# Designing a minibinder for the putative regulatory protein E3J42_01890

Target sequence: MSTELVHVGFGNIVAINKVVAVVLPGSAPIKRMMQAGKSKELLVDLTSGRKPKAVLVMDSGHIVLVAIGPETIAGRLAASRRIEAKKA

Starting binder: EEYYFFFSDGGRRLLRRALEDLKRRGLLTRESAIRAARDAVKSFLRRLFGGDDGGSKNNNGSMTDDDIRDFVREMSPSLERLVDELLRELQ

Here is the predicted structure of the unmutated complex.
Amino acid sequence: MSTELVHVGFGNIVAINKVVAVVLPGSAPIKRMMQAGKSKELLVDLTSGRKPKAVLVMDSGHIVLVAIGPETIAGRLAASRRIEAKKA
Amino acid sequence: EEYYFFFSDGGRRLLRRALEDLKRRGLLTRESAIRAARDAVKSFLRRLFGGDDGGSKNNNGSMTDDDIRDFVREMSPSLERLVDELLRELQ
Repeated sequence: MSTELVHVGFGNIVAINKVVAVVLPGSAPIKRMMQAGKSKELLVDLTSGRKPKAVLVMDSGHIVLVAIGPETIAGRLAASRRIEAKKA
Repeated sequence: EEYYFFFSDGGRRLLRRALEDLKRRGLLTRESAIRAARDAVKSFLRRLFGGDDGGSKNNNGSMTDDDIRDFVREMSPSLERLVDELLRELQ
């Protein structure tokens, strides 16, 4: 159970079980989602001014911008799910 | 453009229940499972980011129904992989 959190840089961590999707920040639907999140005060910028590499869509509706690559995040989410499913 | 879909614990639980219900009713196919998953994602996005006005105009502060449909369409390969995983678990 000790690896259910993902560091996303600058001392920030994210609960992997609350992540709905990991997406790239460049497509039109994602830009619209980011604008919607910002206007509702749900946009969380964890990039510390660096270029976003991934966007996390959270179960709560928060849109989290991170400077860590999407394959790194997705890989950790997938590994955690495998461990949890086996335990059930 | 690549999307990585990883349904939350709550979302996976709800989807699994919907698939189990389809199976009990004799309606579970890969196609019906994928449709159920897509509908779940659309409902989530509409609830959280959809416009209350019901218009399709560019509101800048909400996703339109077209935006939601495009998001789900672009994520479909990843969503289908998740559905295939869940279908194996129900065997």

All structures and binding effects described here are computed, not measured.

## Step 1: Y4G/F5M/L48H

Is it true that Y4G/F5M/L48H would leave binding to the target unaffected?

Result: No, predicted binding rises sharply, and this becomes the current lead.

The binder shifts its pose. G4 gives up the tyrosine's hydrogen bonds to target V22 and E71, while binder F6 takes over the backbone pairing with V22. M5 lies against target V23 and L24, where F5 met V20 and A21. H48, in helix 2, keeps leucine's backbone bond to target K40. The loop may fit the target's strand better in this register, though no single substitution can be credited.

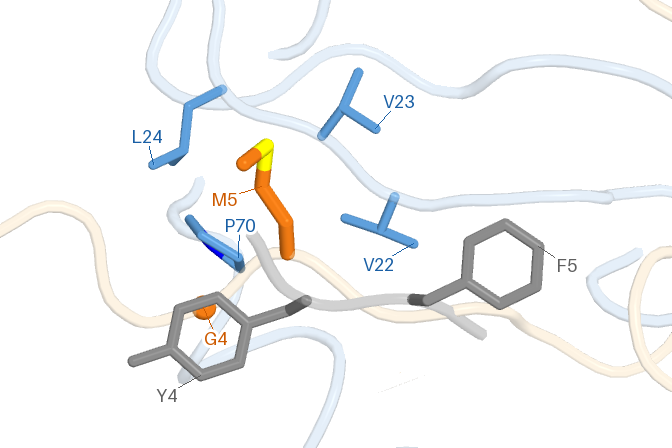
Y4G and F5M near target V22, V23, L24 and P70, with the old binder overlaid on the new pose, old side chains gray, new ones orange and target residues blue. The close-ups each come from a single predicted structure, whose polar contacts are dashed; the text follows the consensus of the predictions, so the two can differ.

## Step 2: D9I/R13Y/G61Q

How is the thermodynamic favourability of binding affected by D9I/R13Y/G61Q?

Result: It is predicted to fall steeply.

In helix 1, D9 and R13 form salt bridges with target R81 and D59, and R13 also bonds to the target's N17 backbone. Neither uncharged replacement finds a lasting partner. Q61 touches target S39 but loses glycine's backbone bond to it. Removing polar links without replacing them probably explains the drop.

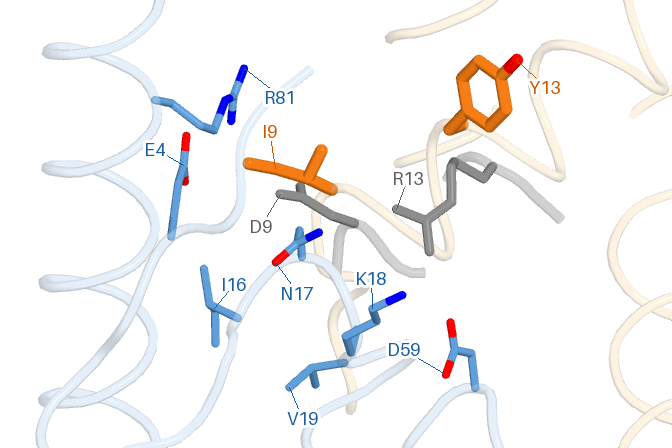
D9I and R13Y near target E4, N17, D59 and R81.

## Step 3: F6L/F44Y/L45Q

How would you rate F6L/F44Y/L45Q as a modification to the binder?

Result: Very harmful, by prediction.

The pose moves. F6 covers target V22, P70, A74 and L77, whereas L6 retains only L77 and pairs its backbone with V20, as in the starting design. Y44 trades contact with target V20 for backbone bonds to M58 and G61. Q45, like leucine, only grazes target M33. The loop's slip is a plausible cause.

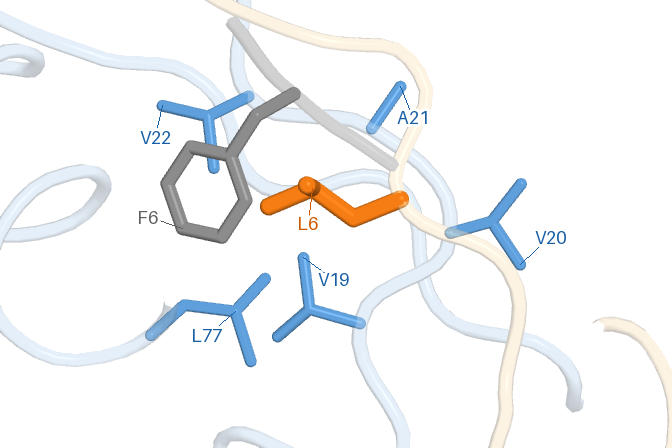
F6L near target V20, V22 and L77, with the old binder overlaid on the new pose.

## Step 4: F6Y/S8A/M63F

How does the F6Y/S8A/M63F variant compare with the current lead in affinity?

Result: It outperforms the lead in the prediction, and all three substitutions carry forward.

Y6 stays against target V22, P70 and A74, and adds hydrogen bonds to the P70 and A74 backbone. A8 preserves serine's backbone pairing with target V20 and adds nonpolar contact with I16. In a later loop, F63 reaches target R32 as well as P29 and M33. Any of these could contribute.

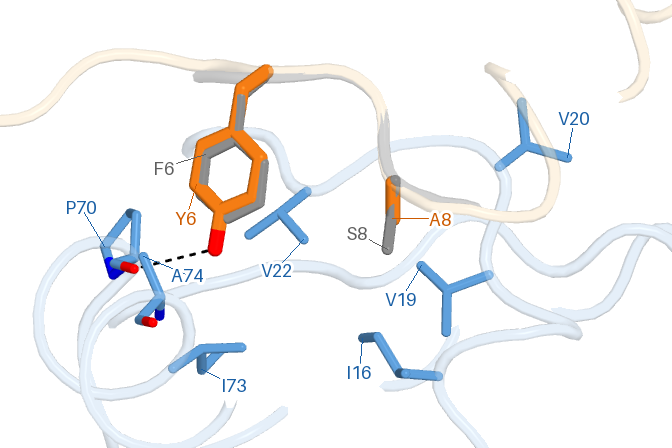
F6Y and S8A near target I16, V19, V22, P70 and A74.

## Step 5: M5I/Y6W/G10P

Would M5I/Y6W/G10P leave binding unaffected?

Result: No, predicted binding drops heavily.

I5 no longer reaches target L24, and W6 loses tyrosine's bonds to the target's P70 and A74 backbone. P10 touches target residues N17 to V20, but the glycine's backbone bond to V19 disappears, as does that from binder G11 to target V20. Proline has no amide hydrogen to donate, which may make it a poor fit here.

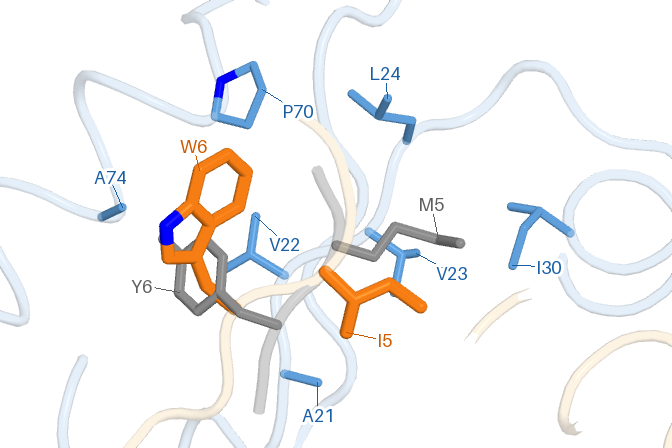
M5I and Y6W near target V22, V23, L24, P70 and A74.

## Step 6: G11L

What does G11L do to the favourability of binding?

Result: It goes down sharply in the model.

G11, early in helix 1, bonds backbone to backbone with target V20. Leucine loses that bond and merely brushes V20, while binder Y3, M5 and Y6 also shed contacts. This lone substitution suggests that the helix needs glycine here to approach the target's strand closely.

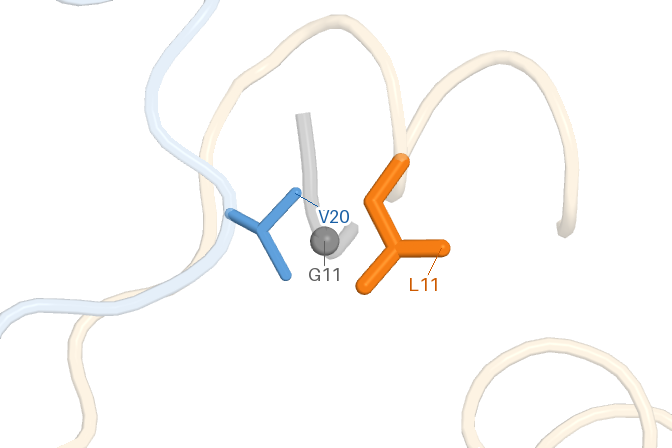
G11L beside target V20.

## Step 7: A8F/G10V/H48K

How would you rate A8F/G10V/H48K?

Result: Most likely very harmful to predicted binding.

F8 extends beyond alanine's reach to target V22, I73, A74 and L77, but binder Y6 loses its side-chain contact with V22. V10 touches target D59 and forfeits the backbone bond to V19. K48 moves histidine's hydrogen bond from target S60 to D59. The added bulk may crowd the loop and helix start.

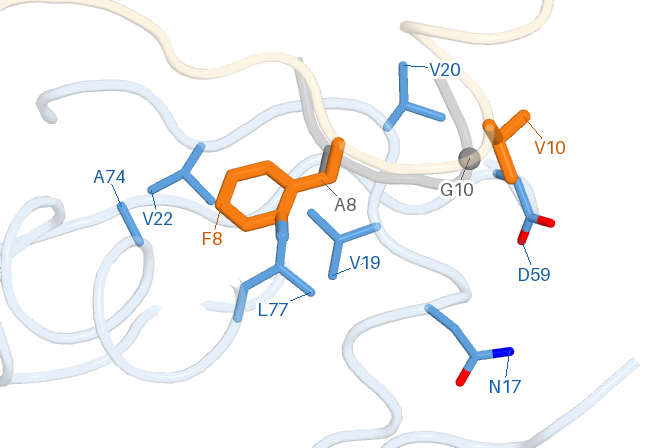
A8F and G10V near target V19, V22, D59, A74 and L77.

## Step 8: H48S

How does H48S compare with the current lead in affinity?

Result: The predictions match closely, and H48 stays.

Histidine rests against target S60 and G61 and bonds to the S60 backbone. Serine only skims K40, L42 and G61 of the target, so the histidine's contacts appear dispensable.

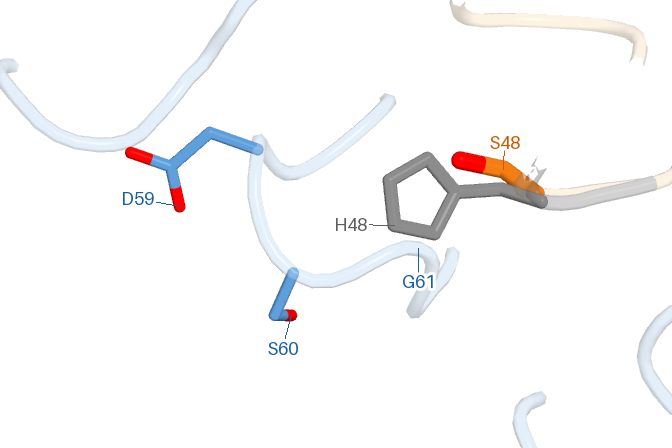
H48S near target D59, S60 and G61.

## Step 9: D67H

Is it true that D67H would leave binding unaffected?

Result: Yes, predicted binding is essentially unchanged, and D67 is kept.

Both side chains lie against target R32 from helix 3. A negative charge here seems optional, despite the neighbouring arginine.

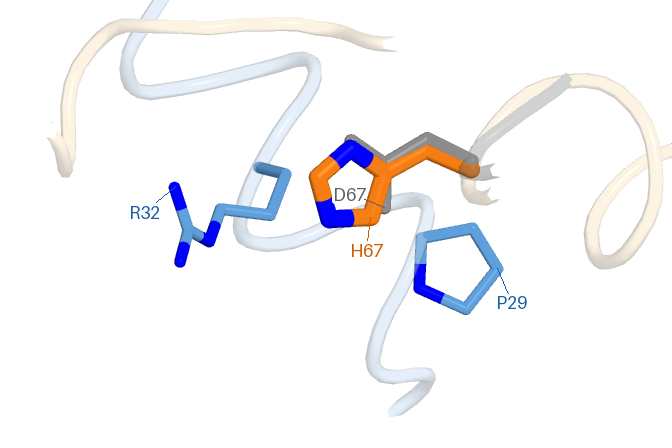
D67H near target P29 and R32.

## Step 10: Y6F/H48Q/E74A

How is the favourability of binding affected by Y6F/H48Q/E74A?

Result: The computed favourability goes down.

F6 keeps the ring contacts but, lacking a hydroxyl, loses the bonds to target P70 and A74. Q48 lets go of target S60. In helix 3, A74 abandons glutamate's bond to target S27 and its contact with P29. Since H48S is tolerated, binder positions 6 and 74 are the likelier causes.

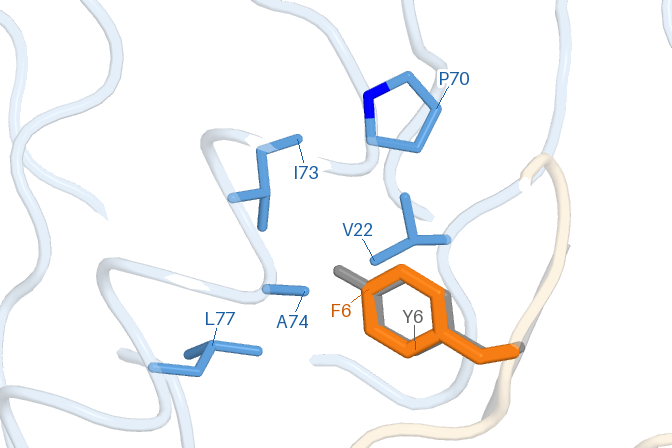
Y6F near target V22, P70 and A74.

## Step 11: Y3E

How would you rate Y3E?

Result: Most likely neutral for predicted binding, so the lead is unchanged.

Y3, near the binder's N-terminus, leans on target P70, E71 and A74. Glutamate leaves that helix and only grazes target L24, suggesting that the ring contributes little.

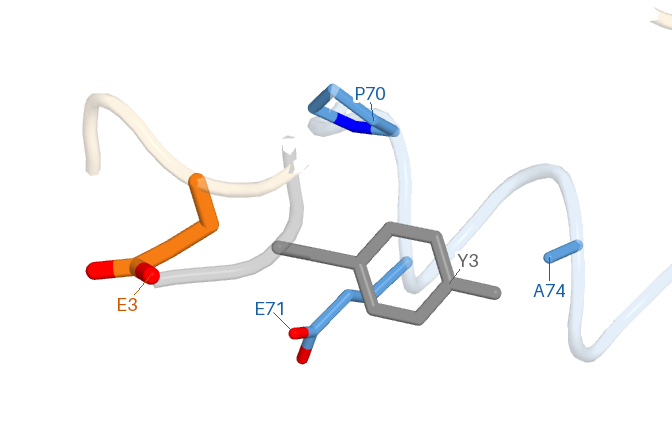
Y3E near target P70, E71 and A74.

## Step 12: A8K/D67E/E74Y

How does A8K/D67E/E74Y compare with the current lead?

Result: Its predicted affinity falls far short.

The variant cannot be placed reliably on the target, so there are no new contacts to interpret. One possibility is that a long, charged lysine is unwelcome where A8 meets the target's nonpolar I16 and V19.

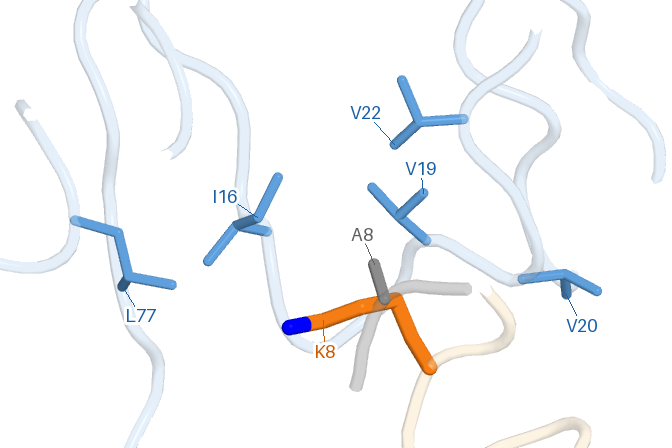
A8K near target I16, V19 and V20.

## Step 13: Y6F/A8F/F63A

Would Y6F/A8F/F63A leave binding unaffected?

Result: No, modelled binding weakens greatly.

F6 again lacks tyrosine's hydrogen bonds. A63 keeps target M33 but loses P29 and R32. F8 reaches additional nonpolar target residues, V22, I73 and L77, which evidently cannot offset the losses and may itself strain the fit.

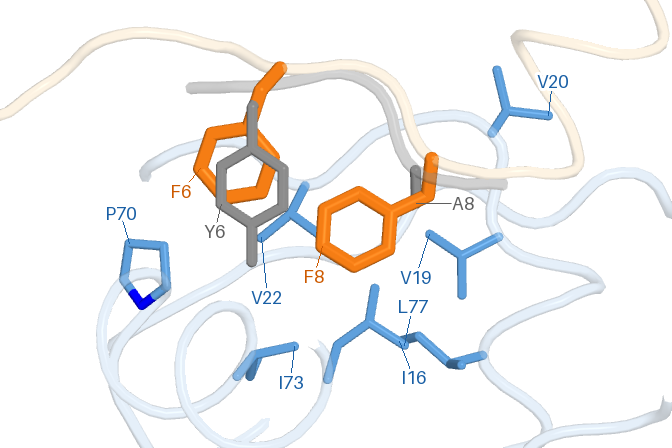
Y6F and A8F near target I16, V22, P70, I73 and L77.

## Step 14: G11E/L45F/F63Y

What happens to the favourability of binding with G11E/L45F/F63Y?

Result: It is predicted to drop substantially.

The pose shifts. E11 loses the backbone bond to target V20 and brings a negative charge near target D59. F45 gains contact with target M33 and V57, and Y63 adds a bond to the target's P29 backbone. Given G11L, losing the glycine is the leading suspect.

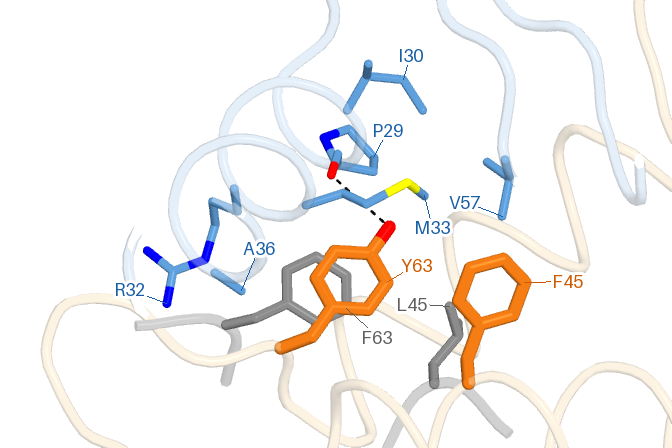
L45F and F63Y near target P29, R32, M33 and V57.

## Step 15: D67T/F71M/E74L

How would you rate D67T/F71M/E74L?

Result: Harmful, according to the prediction.

All three sit in helix 3. T67 retains target R32 and adds P29. M71 keeps target M33 and gains P29, but loses the ring's contacts with V23 and I30. L74 cannot form glutamate's bond to target S27. With D67H tolerated, the cost probably lies at 71 or 74.

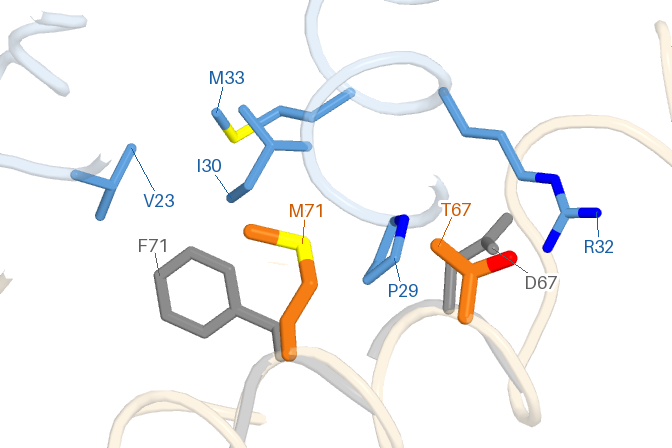
D67T and F71M near target V23, P29, I30, R32 and M33.

## Step 16: D9P

How does D9P compare with the current lead in affinity?

Result: It is predicted to outperform the lead and replaces it.

D9 forms a salt bridge with target R81 but also sits near the like-charged E4. Proline gives up both and nestles against target I16 and L77, while binder G11 gains a backbone bond to target V19. Isoleucine found no such contacts in step 2, so greasiness alone seems insufficient. Proline's rigid ring, well suited to starting a helix, may hold this segment in place.

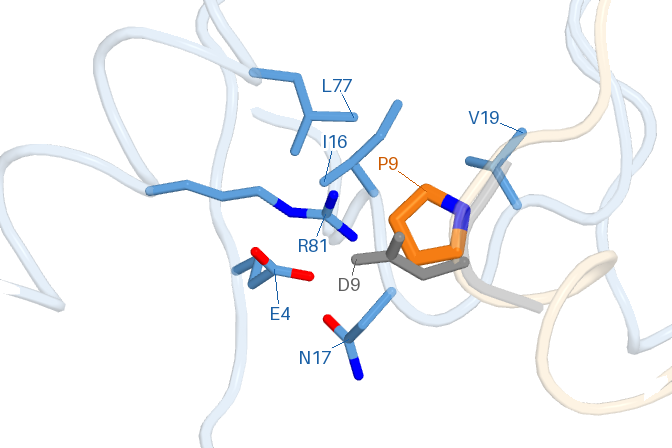
D9P near target E4, I16, L77 and R81.

## Step 17: A8L/R13A/F63V

Is it true that A8L/R13A/F63V would leave binding unaffected?

Result: No, predicted binding drops steeply.

L8 adds contacts with target V22 and L77, while binder Y3 comes away from the target. A13 loses arginine's links to target D59 and N17, and V63 no longer reaches target P29. Each could share in the decline.

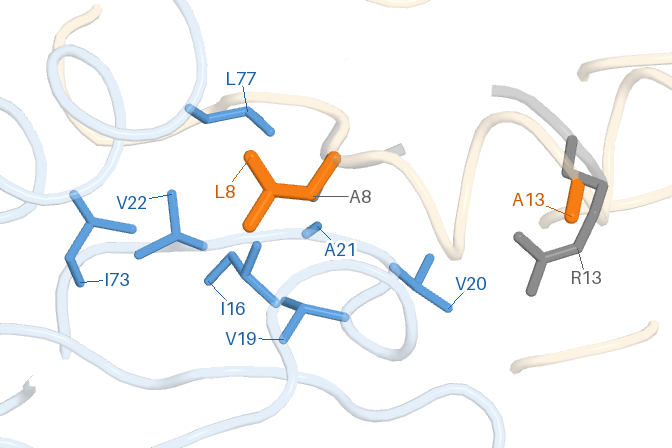
A8L and R13A, with target I16, V19, V22 and L77.

## The resulting design

The best design combines Y4G/F5M/L48H, F6Y/S8A/M63F and D9P. It is predicted to bind far better than the starting binder, with a confidently modelled interface.

Final sequence: EEYGMYFAPGGRRLLRRALEDLKRRGLLTRESAIRAARDAVKSFLRRHFGGDDGGSKNNNGSFTDDDIRDFVREMSPSLERLVDELLRELQ

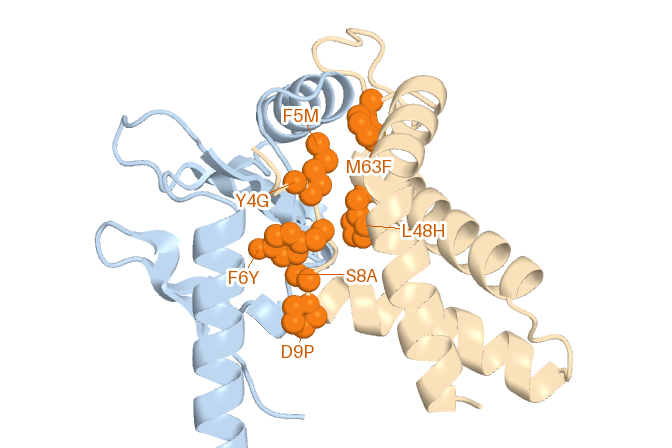
The final complex, with the target pale blue, the binder pale orange and side chains that differ from the start as orange spheres.

## What this target wants from a binder

The predictions favor a binder whose backbone hydrogen-bonds along target V19 to V22, through binder positions 6, 8, 10 and 11. Single substitutions support glycine at 11 and proline at 9, against target I16 and L77. Evidence from combined substitutions points to methionine at 5, tyrosine at 6 for the target's P70 and A74 backbone, a small alanine at 8, glycine at 10, and arginine at 13 opposite target D59.

Elsewhere, the favored design sets aromatic rings against nonpolar target surfaces: F44 on V20 and V57, F49 on M33 and I63, F63 on P29 and M33, and F71 on V23 and I30. Binder E74 supplies a hydrogen bond to target S27. None of these is tested alone. Binder positions 3, 48 and 67 each tolerate a quite different side chain.

The predictions argue against bulk at binder positions 8, 10 and 11, smaller side chains at 63, and dropping the polar links at 6, 13 and 74. Extra contact is a poor guide when it comes at the expense of the backbone pairing.